Comparing nanobody variants against a nuclear transport factor 2 family protein

The target is a nuclear transport factor 2 family protein from Gammaproteobacteria.

Target sequence: MCKQQDQADFQRVTDVVQRYFTGLHHGDSQLLSSIFHPDAYLKAPQLRRGLAEWLSLVEQRAKPIDNGDSFDYQILSIDVIGQQAMVKVLCPLLGRTYIDFLGLLYEDQQWRIVNKMYADIE

Starting nanobody sequence: EVQLVESGGGLVQPGGSLTLSCAASGSISDMTRLAWYRQAPGKKRELVAGILSNGRTNYMDSVKGRFTISRDNAKNSVYLQMNSLRAEDTAVYYCAAFIIGGRERPYWGQGTLVTVSS

This is the structural model for those sequences.
């Protein structure tokens, strides 16, 4: 039934997003690389950043866990339609607060982030 | 592994009240965020209210002042008191467990239906 498949998809997408929060909090570029598609882009107004560039920045910046930052990341909504998903998250990260719009695709038997569009709200 | 079982849903008139319960079994730590989400047919699943083991709470704007989340650590349970219910609160309500630190997978319950209709 659609109900059982829908729950499995929500669980799998949620698993990816939880790993995203963990990767951000620990500055873990290997973990982040494992859940992003290699062709993924990060986007904001006037900014288009490919995955490799972003992972390099993650490695070079301070790690939230080393700063003693709270693990306060939160899923605000999840929309899963077939093999596509959009997840809105709240990310209080390194002194700023972001809303991320994560686009995910199911390909090669896994869900991966292919798009991170984000807004700095503080 | 964590299992979450929701209960307390049902049919209620506008302005009415319901209390939802979520019983968690398995390994729950002090580092676990527990939350209620809801999903109406054809809509996205969205956060309603969350609570950390230290008691900190958050609510979506549309339910602030009407809904109260609470937690009983001795019973591994989380509750959602829903007051002043409106038709737009009609949805399947899901309990979720997210482990702070991220080593354990998050878990969803199977949901409990709340219908607000006159």
């Amino acid at each position: 039934m659609c109900k059982q498949q829908d729950q499995a998809d929500f669980q799998r997408v949620t698993d990816v997003v939880q790993r995203y929060f963990t990767g951000l909090h620990h500055g873990d570029s290997q973990l982040l690389s494992s859940i992003f598609h290699p062709d993924a882009y990060l986007k904001a107004p006037q900014l288009r950043r490919g995955l490799a560039e972003w992972l390099s920045l993650v490695e070079q910046r301070a790690k939230p866990i080393d700063n003693g930052d709270s693990f306060d990341y939160q899923i605000l909504s999840i929309d899963v339609i077939g093999q596509q998903a959009m997840v809105k998250v709240l990310c209080p990260l390194l002194g700023r607060t972001y809303i991320d719009f994560l686009g995910l695709l199911y390909e090669d038997q896994q869900w991966r982030i292919v798009n991170k569009m984000y807004a700095d709200i503080e | 592994e964590v299992q979450l079982v929701e209960s307390g849903g049902g049919l209620v008139q506008p302005g009415g009240s319901l209390t939802l319960s979520c019983a968690a079994s398995g390994s729950i730590s002090d580092m676990t965020r527990l939350a209620w989400y809801r999903q109406a047919p054809g809509k996205k699943r969205e956060l309603v209210a969350g609570i950390l083991s230290n008691g900190r709470t958050n609510y979506m704007d549309s339910v602030k002042g009407r809904f109260t989340i609470s937690r009983d650590n001795a019973k591994n349970s989380v509750y959602l008191q829903m007051n002043s219910l409106r038709a737009e609160d009609t949805a399947v309500y899901y309990c979720a467990a997210f482990i702070i630190g991220g080593r354990e997978r998050p878990y969803w319950g199977q949901g409990t239906l709340v219908t607000v209709s006159s």

Every gain, loss or tie described here, like every structure, is computed rather than measured.

What does G102P do in the nanobody's CDR3 loop? Result: it is predicted to improve binding, and this design becomes the current lead. The glycine only brushes target Q18 and T22, and the proline only T22. Nearby, binder F98 stops resting against target T14, and the backbone of binder I99 loses a hydrogen bond to target Q18, while binder K44 is no longer close to the like charge of target K88. With no new contact to credit, the gain may come from proline restricting the loop's shape.

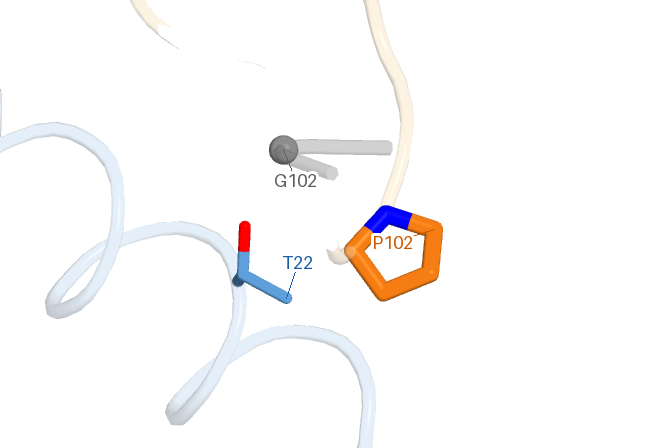
G102P near target T22, with the old binder laid onto the new pose, the old residue in gray, the new in orange and the target in blue. Here and below, any dashes link polar atoms that lie close in one sampled model; the text counts only contacts that most of the models share.

With P102 in place, how does I99R fare in the same loop? Result: the design is superior by the score and takes over as the current lead. Both isoleucine and arginine just graze target Q18. Elsewhere, binder R33 gains a hydrogen bond to target Q74, and binder R45 settles against target I78. The benefit could be indirect, or a charged side chain may suit a position that buries little against the target.

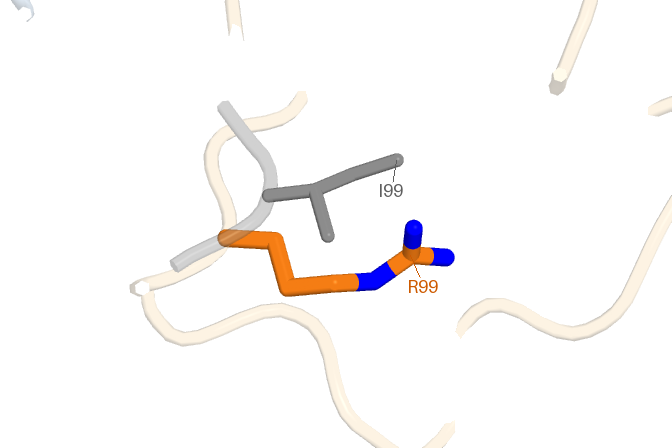
I99R, with no target residue close enough to be drawn.

What happens when P106E puts an acid farther along CDR3? Result: the swap is predicted to be severely damaging, and the current lead stays. The proline lies against T14 and Q18 on a target helix, and its backbone hydrogen bonds to target Q11. The glutamate design cannot be placed reliably, so its contacts are unknown. Losing the rigid ring and bringing a negative charge near target D15 are both plausible costs.

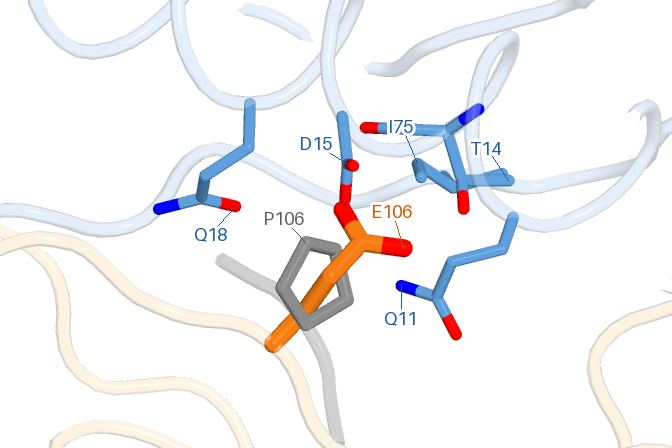
P106E laid onto the earlier design's pose, with target Q11, T14, D15, Q18 and I75.

Over in CDR1, what comes of T32N? Result: it is expected to help, and the current lead now carries T32N/I99R/G102P. Threonine scarcely reaches F71 in a target loop, whereas asparagine hydrogen bonds to that residue's backbone. Binder R56 also gains a salt bridge with target D72, and binder P106 a contact with target D15. The amide extends farther than threonine's hydroxyl, which probably lets it meet the target's main chain.

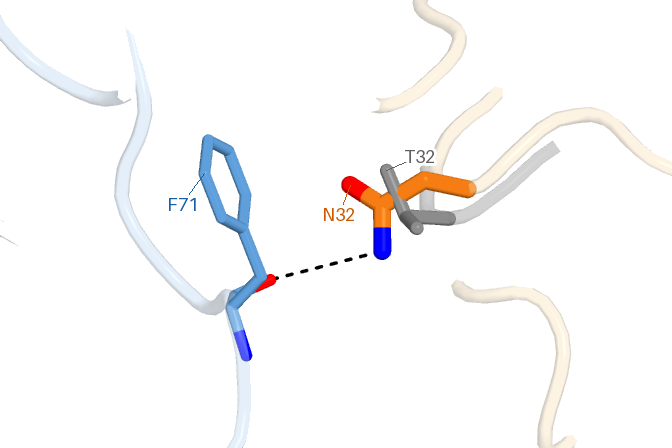
T32N beside target F71.

How does R99L, which returns a hydrophobic side chain to this CDR3 position, compare? Result: it is inferior by the score, so arginine is kept. A faint contact with target Q18 becomes a hydrogen bond from the binder's backbone, and binder P102 leans on target T22. These added contacts do not explain the decline. Since arginine outranks both isoleucine and leucine, the position seems to prefer a polar or charged group.

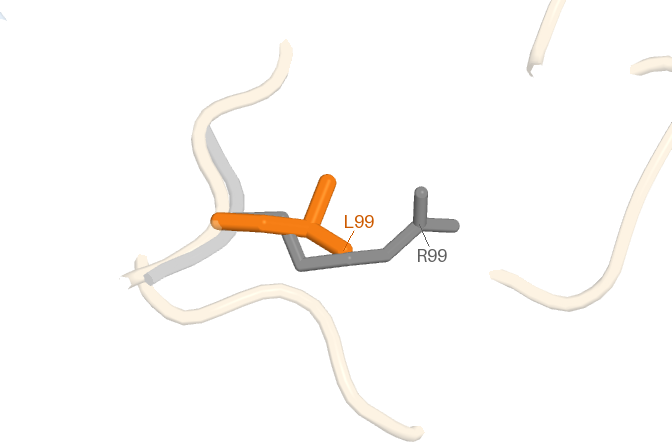
R99L, with no target residue near enough to show.

Suppose P106Y sets an aromatic ring against the target helix: what then? Result: this is predicted to impair binding greatly, and proline stays. Tyrosine preserves the backbone hydrogen bond to target Q11 and the contacts with T14 and Q18, but trades D15 for I75. Binder F98 gains contacts with target Q18 and F71. Binder N32, though, now touches target F71 without its hydrogen bond, and binder R105 no longer lies against target D15. With glutamate and tyrosine both faring badly, proline's compact shape and constrained backbone appear to matter.

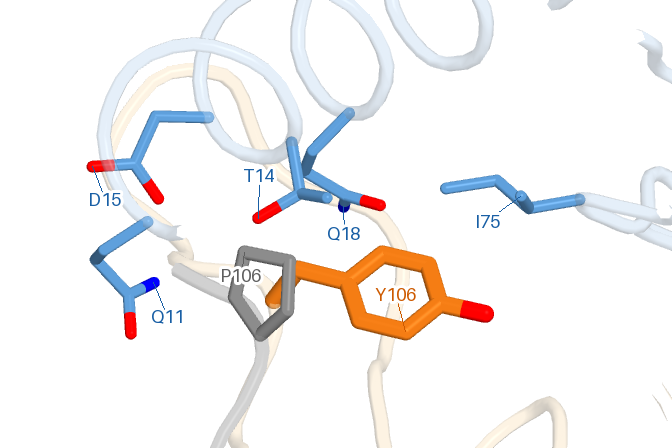
P106Y among target Q11, T14, D15, Q18 and I75.

And what of P102D, at the nearby CDR3 proline? Result: the swap is expected to hurt and is not kept. Proline skims target T22, while aspartate skims R19, T22 and L31 without forming a salt bridge. Binder Q39 picks up a contact with target F10, and the backbone of binder R99 bonds to target Q18. Proline thus outranks both glycine and aspartate while hardly meeting the target, which again suggests a role in shaping the loop.

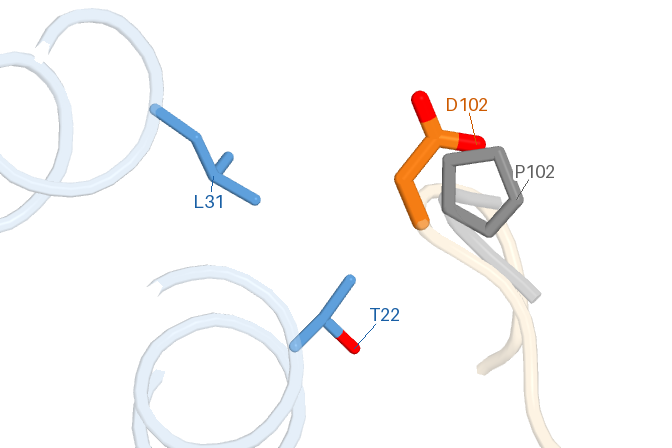
P102D with target T22 and L31.

In CDR2, what is the effect of shortening a side chain with L52V? Result: it is predicted to be tolerated, ranking about level with the current lead, which retains leucine. Leucine has only a glancing contact with target D72, and valine has no consistent one. There seems to be little at the interface for this swap to lose.

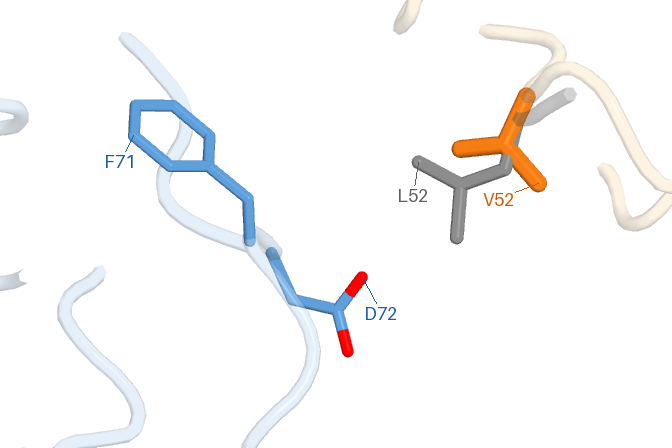
L52V near target F71 and D72.

What follows when F98K replaces a CDR3 ring with a flexible, charged chain? Result: the design is far inferior by the score and is set aside. Phenylalanine lightly touches target Q18 and I75. Lysine sits more closely against Q18, and binder L47 gains a contact with target Q74. However, binder N32 loses its bond to target F71, and binder R105 and P106 both lose their packing against target D15. The ring may support the neighbors that make these contacts.

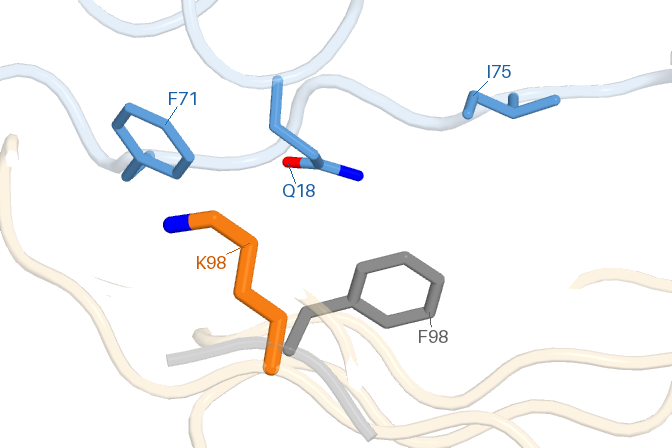
F98K with target Q18, F71 and I75.

How does R105H, also in CDR3, turn out? Result: it is predicted to impair binding, so arginine remains. Arginine lies along target Q11 and D15 and forms a salt bridge with D15, while histidine hardly reaches either. Being shorter and mostly uncharged at neutral pH, histidine is probably a poor partner for this acidic spot on the helix.

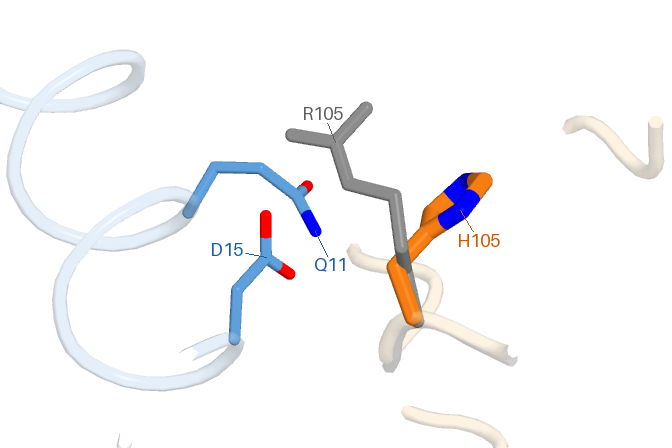
R105H facing target Q11 and D15.

What does one added methyl group do in G101A? Result: this CDR3 swap is expected to hurt, and glycine is retained. Either residue only brushes target T22. Binder P102 moves against T22, and binder R105 gains a hydrogen bond to target Q11 but loses its packing against D15. The contacts give no clear explanation; perhaps the loop uses backbone angles that come more easily to glycine.

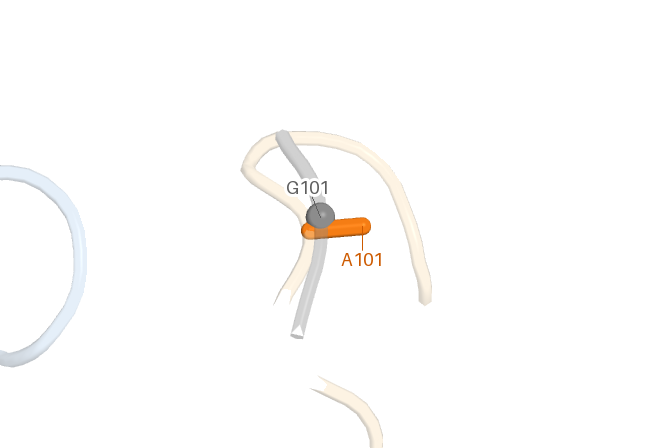
G101A, with no target residue within drawing range.

Back in CDR2, where does N58S rank? Result: it is about even by the score, and the current lead is unchanged. Asparagine hydrogen bonds to target Q74, which the shorter serine merely grazes. That bond appears to add little, as can happen when polar groups bond about as well to water as to each other.

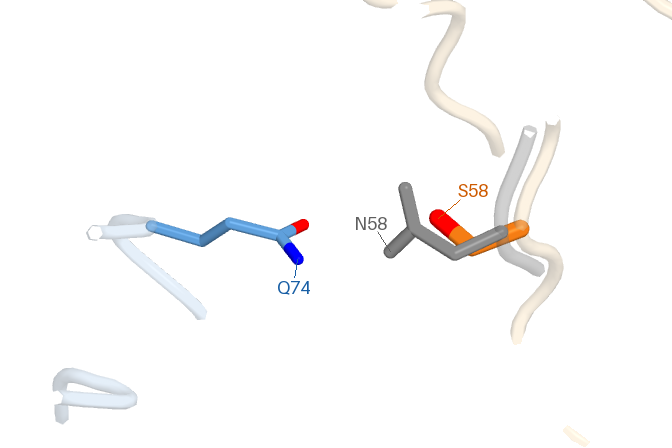
N58S beside target Q74.

What if F98G removes the phenylalanine side chain altogether? Result: the swap is predicted to be highly damaging and is dropped. The light contacts with target Q18 and I75 disappear. Binder N32 again loses its bond to target F71, and binder R33 shifts its packing from target Q74 to F71. New contacts from binder S53 to target D72 and from binder P102 to target T22 do not compensate. Taken together, lysine and glycine suggest that hydrophobic bulk here organizes the surrounding loops.

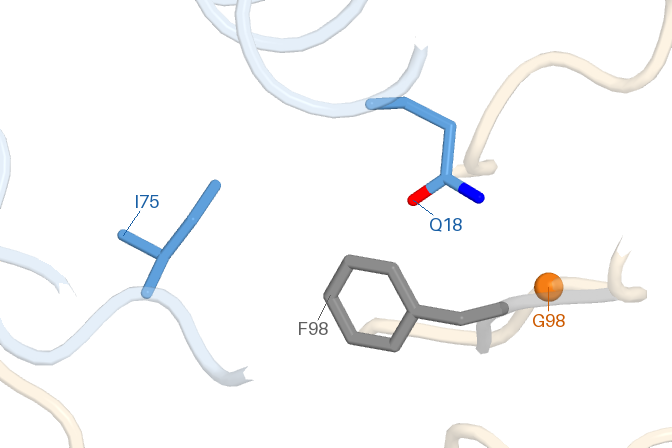
F98G near target Q18 and I75.

How does the nanobody respond to R33F in CDR1? Result: it is expected to hurt a great deal, and arginine stays. Arginine both hydrogen bonds to target Q74 and rests against it. With phenylalanine, the nanobody is modelled in a different pose, with the ring against target A62. The ring cannot donate that hydrogen bond, so the swap may remove something that positions the binder.

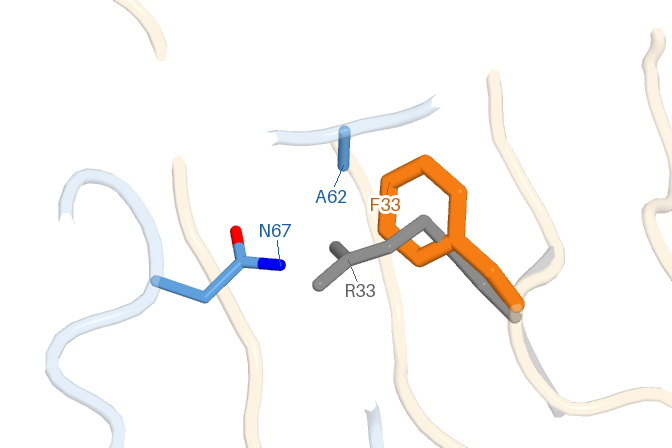
R33F with target A62 and N67, the old binder laid onto the new pose.

What does another CDR3 proline, I100P, bring? Result: it is predicted to leave binding much the same, and the current lead keeps isoleucine. Both residues sit against target F71. The backbone of binder R99 gains a bond to target Q18, while binder R56 loses its salt bridge with target D72 and binder P106 its contact with target D15. Either nonpolar side chain seems adequate for the F71 ring.

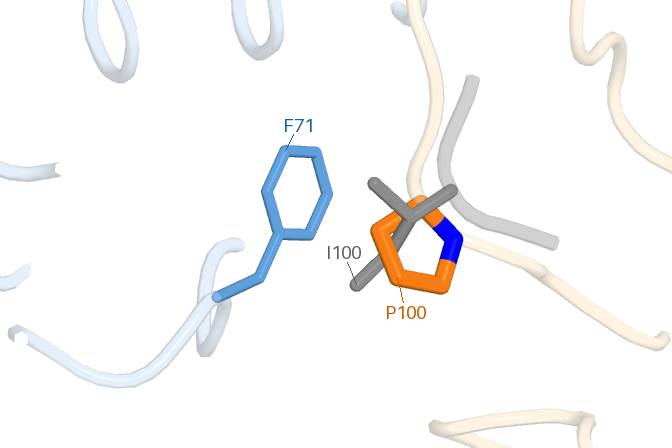
I100P against target F71.

How about R33Y, which gives the CDR1 position a ring with a hydroxyl? Result: this design is far inferior by the score and is not carried forward. As with phenylalanine, the hydrogen bond and packing at target Q74 give way to a contact with A62 in an altered pose. A hydroxyl apparently cannot stand in for arginine's reach, flexibility or charge.

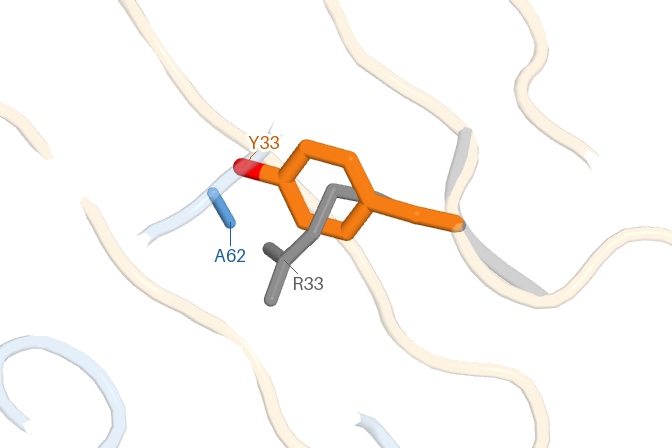
R33Y with target A62, the old binder laid onto the new pose.

The best design overall carries T32N/I99R/G102P. It is far superior to the start by the score, and its interface is predicted with confidence.

Final nanobody sequence: EVQLVESGGGLVQPGGSLTLSCAASGSISDMNRLAWYRQAPGKKRELVAGILSNGRTNYMDSVKGRFTISRDNAKNSVYLQMNSLRAEDTAVYYCAAFRIGPRERPYWGQGTLVTVSS

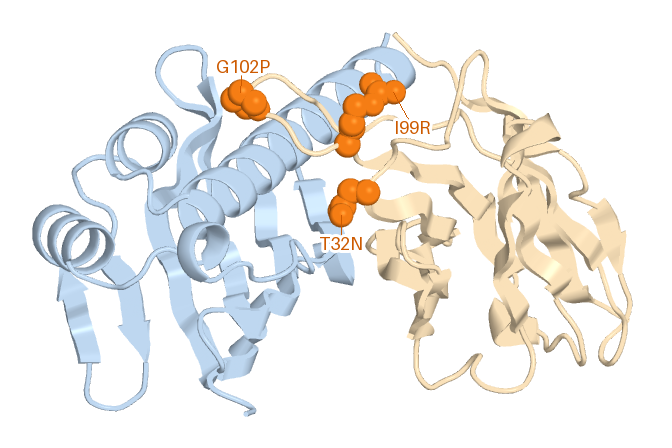
The final complex, with the target in pale blue, the binder in pale orange and the side chains that differ from the start as orange spheres.

What, then, does this target want from a binder? The predictions favor a framework that pairs with a target strand: binder R45 and L47 bond backbone to backbone with target I78 and L76, and binder Y37 bonds to the backbone of target I75. Binder W108 covers target F10, T14 and I78. These positions are not varied here, so their roles rest on the modelled structure alone.

Along the target helix, the predictions favor a compact proline at binder position 106 and a long, positive arginine at 105 to meet target D15. Around target F71 and Q74, they favor hydrogen bonds from binder N32 and R33, with isoleucine or proline at 100 against the F71 ring. Within CDR3, they favor bulky F98, charged R99, flexible G101 and rigid P102, although these make little direct contact. Binder positions 52 and 58 accept the smaller residues tried.

The swaps the predictions disfavor are aromatic rings at binder position 33, glutamate or tyrosine at 106, and lysine or glycine at 98, followed by the less costly hydrophobic residues at 99, alanine at 101, glycine or aspartate at 102 and histidine at 105. Several of these designs gain contacts and still rank lower, so judge a new contact together with what it may disturb nearby.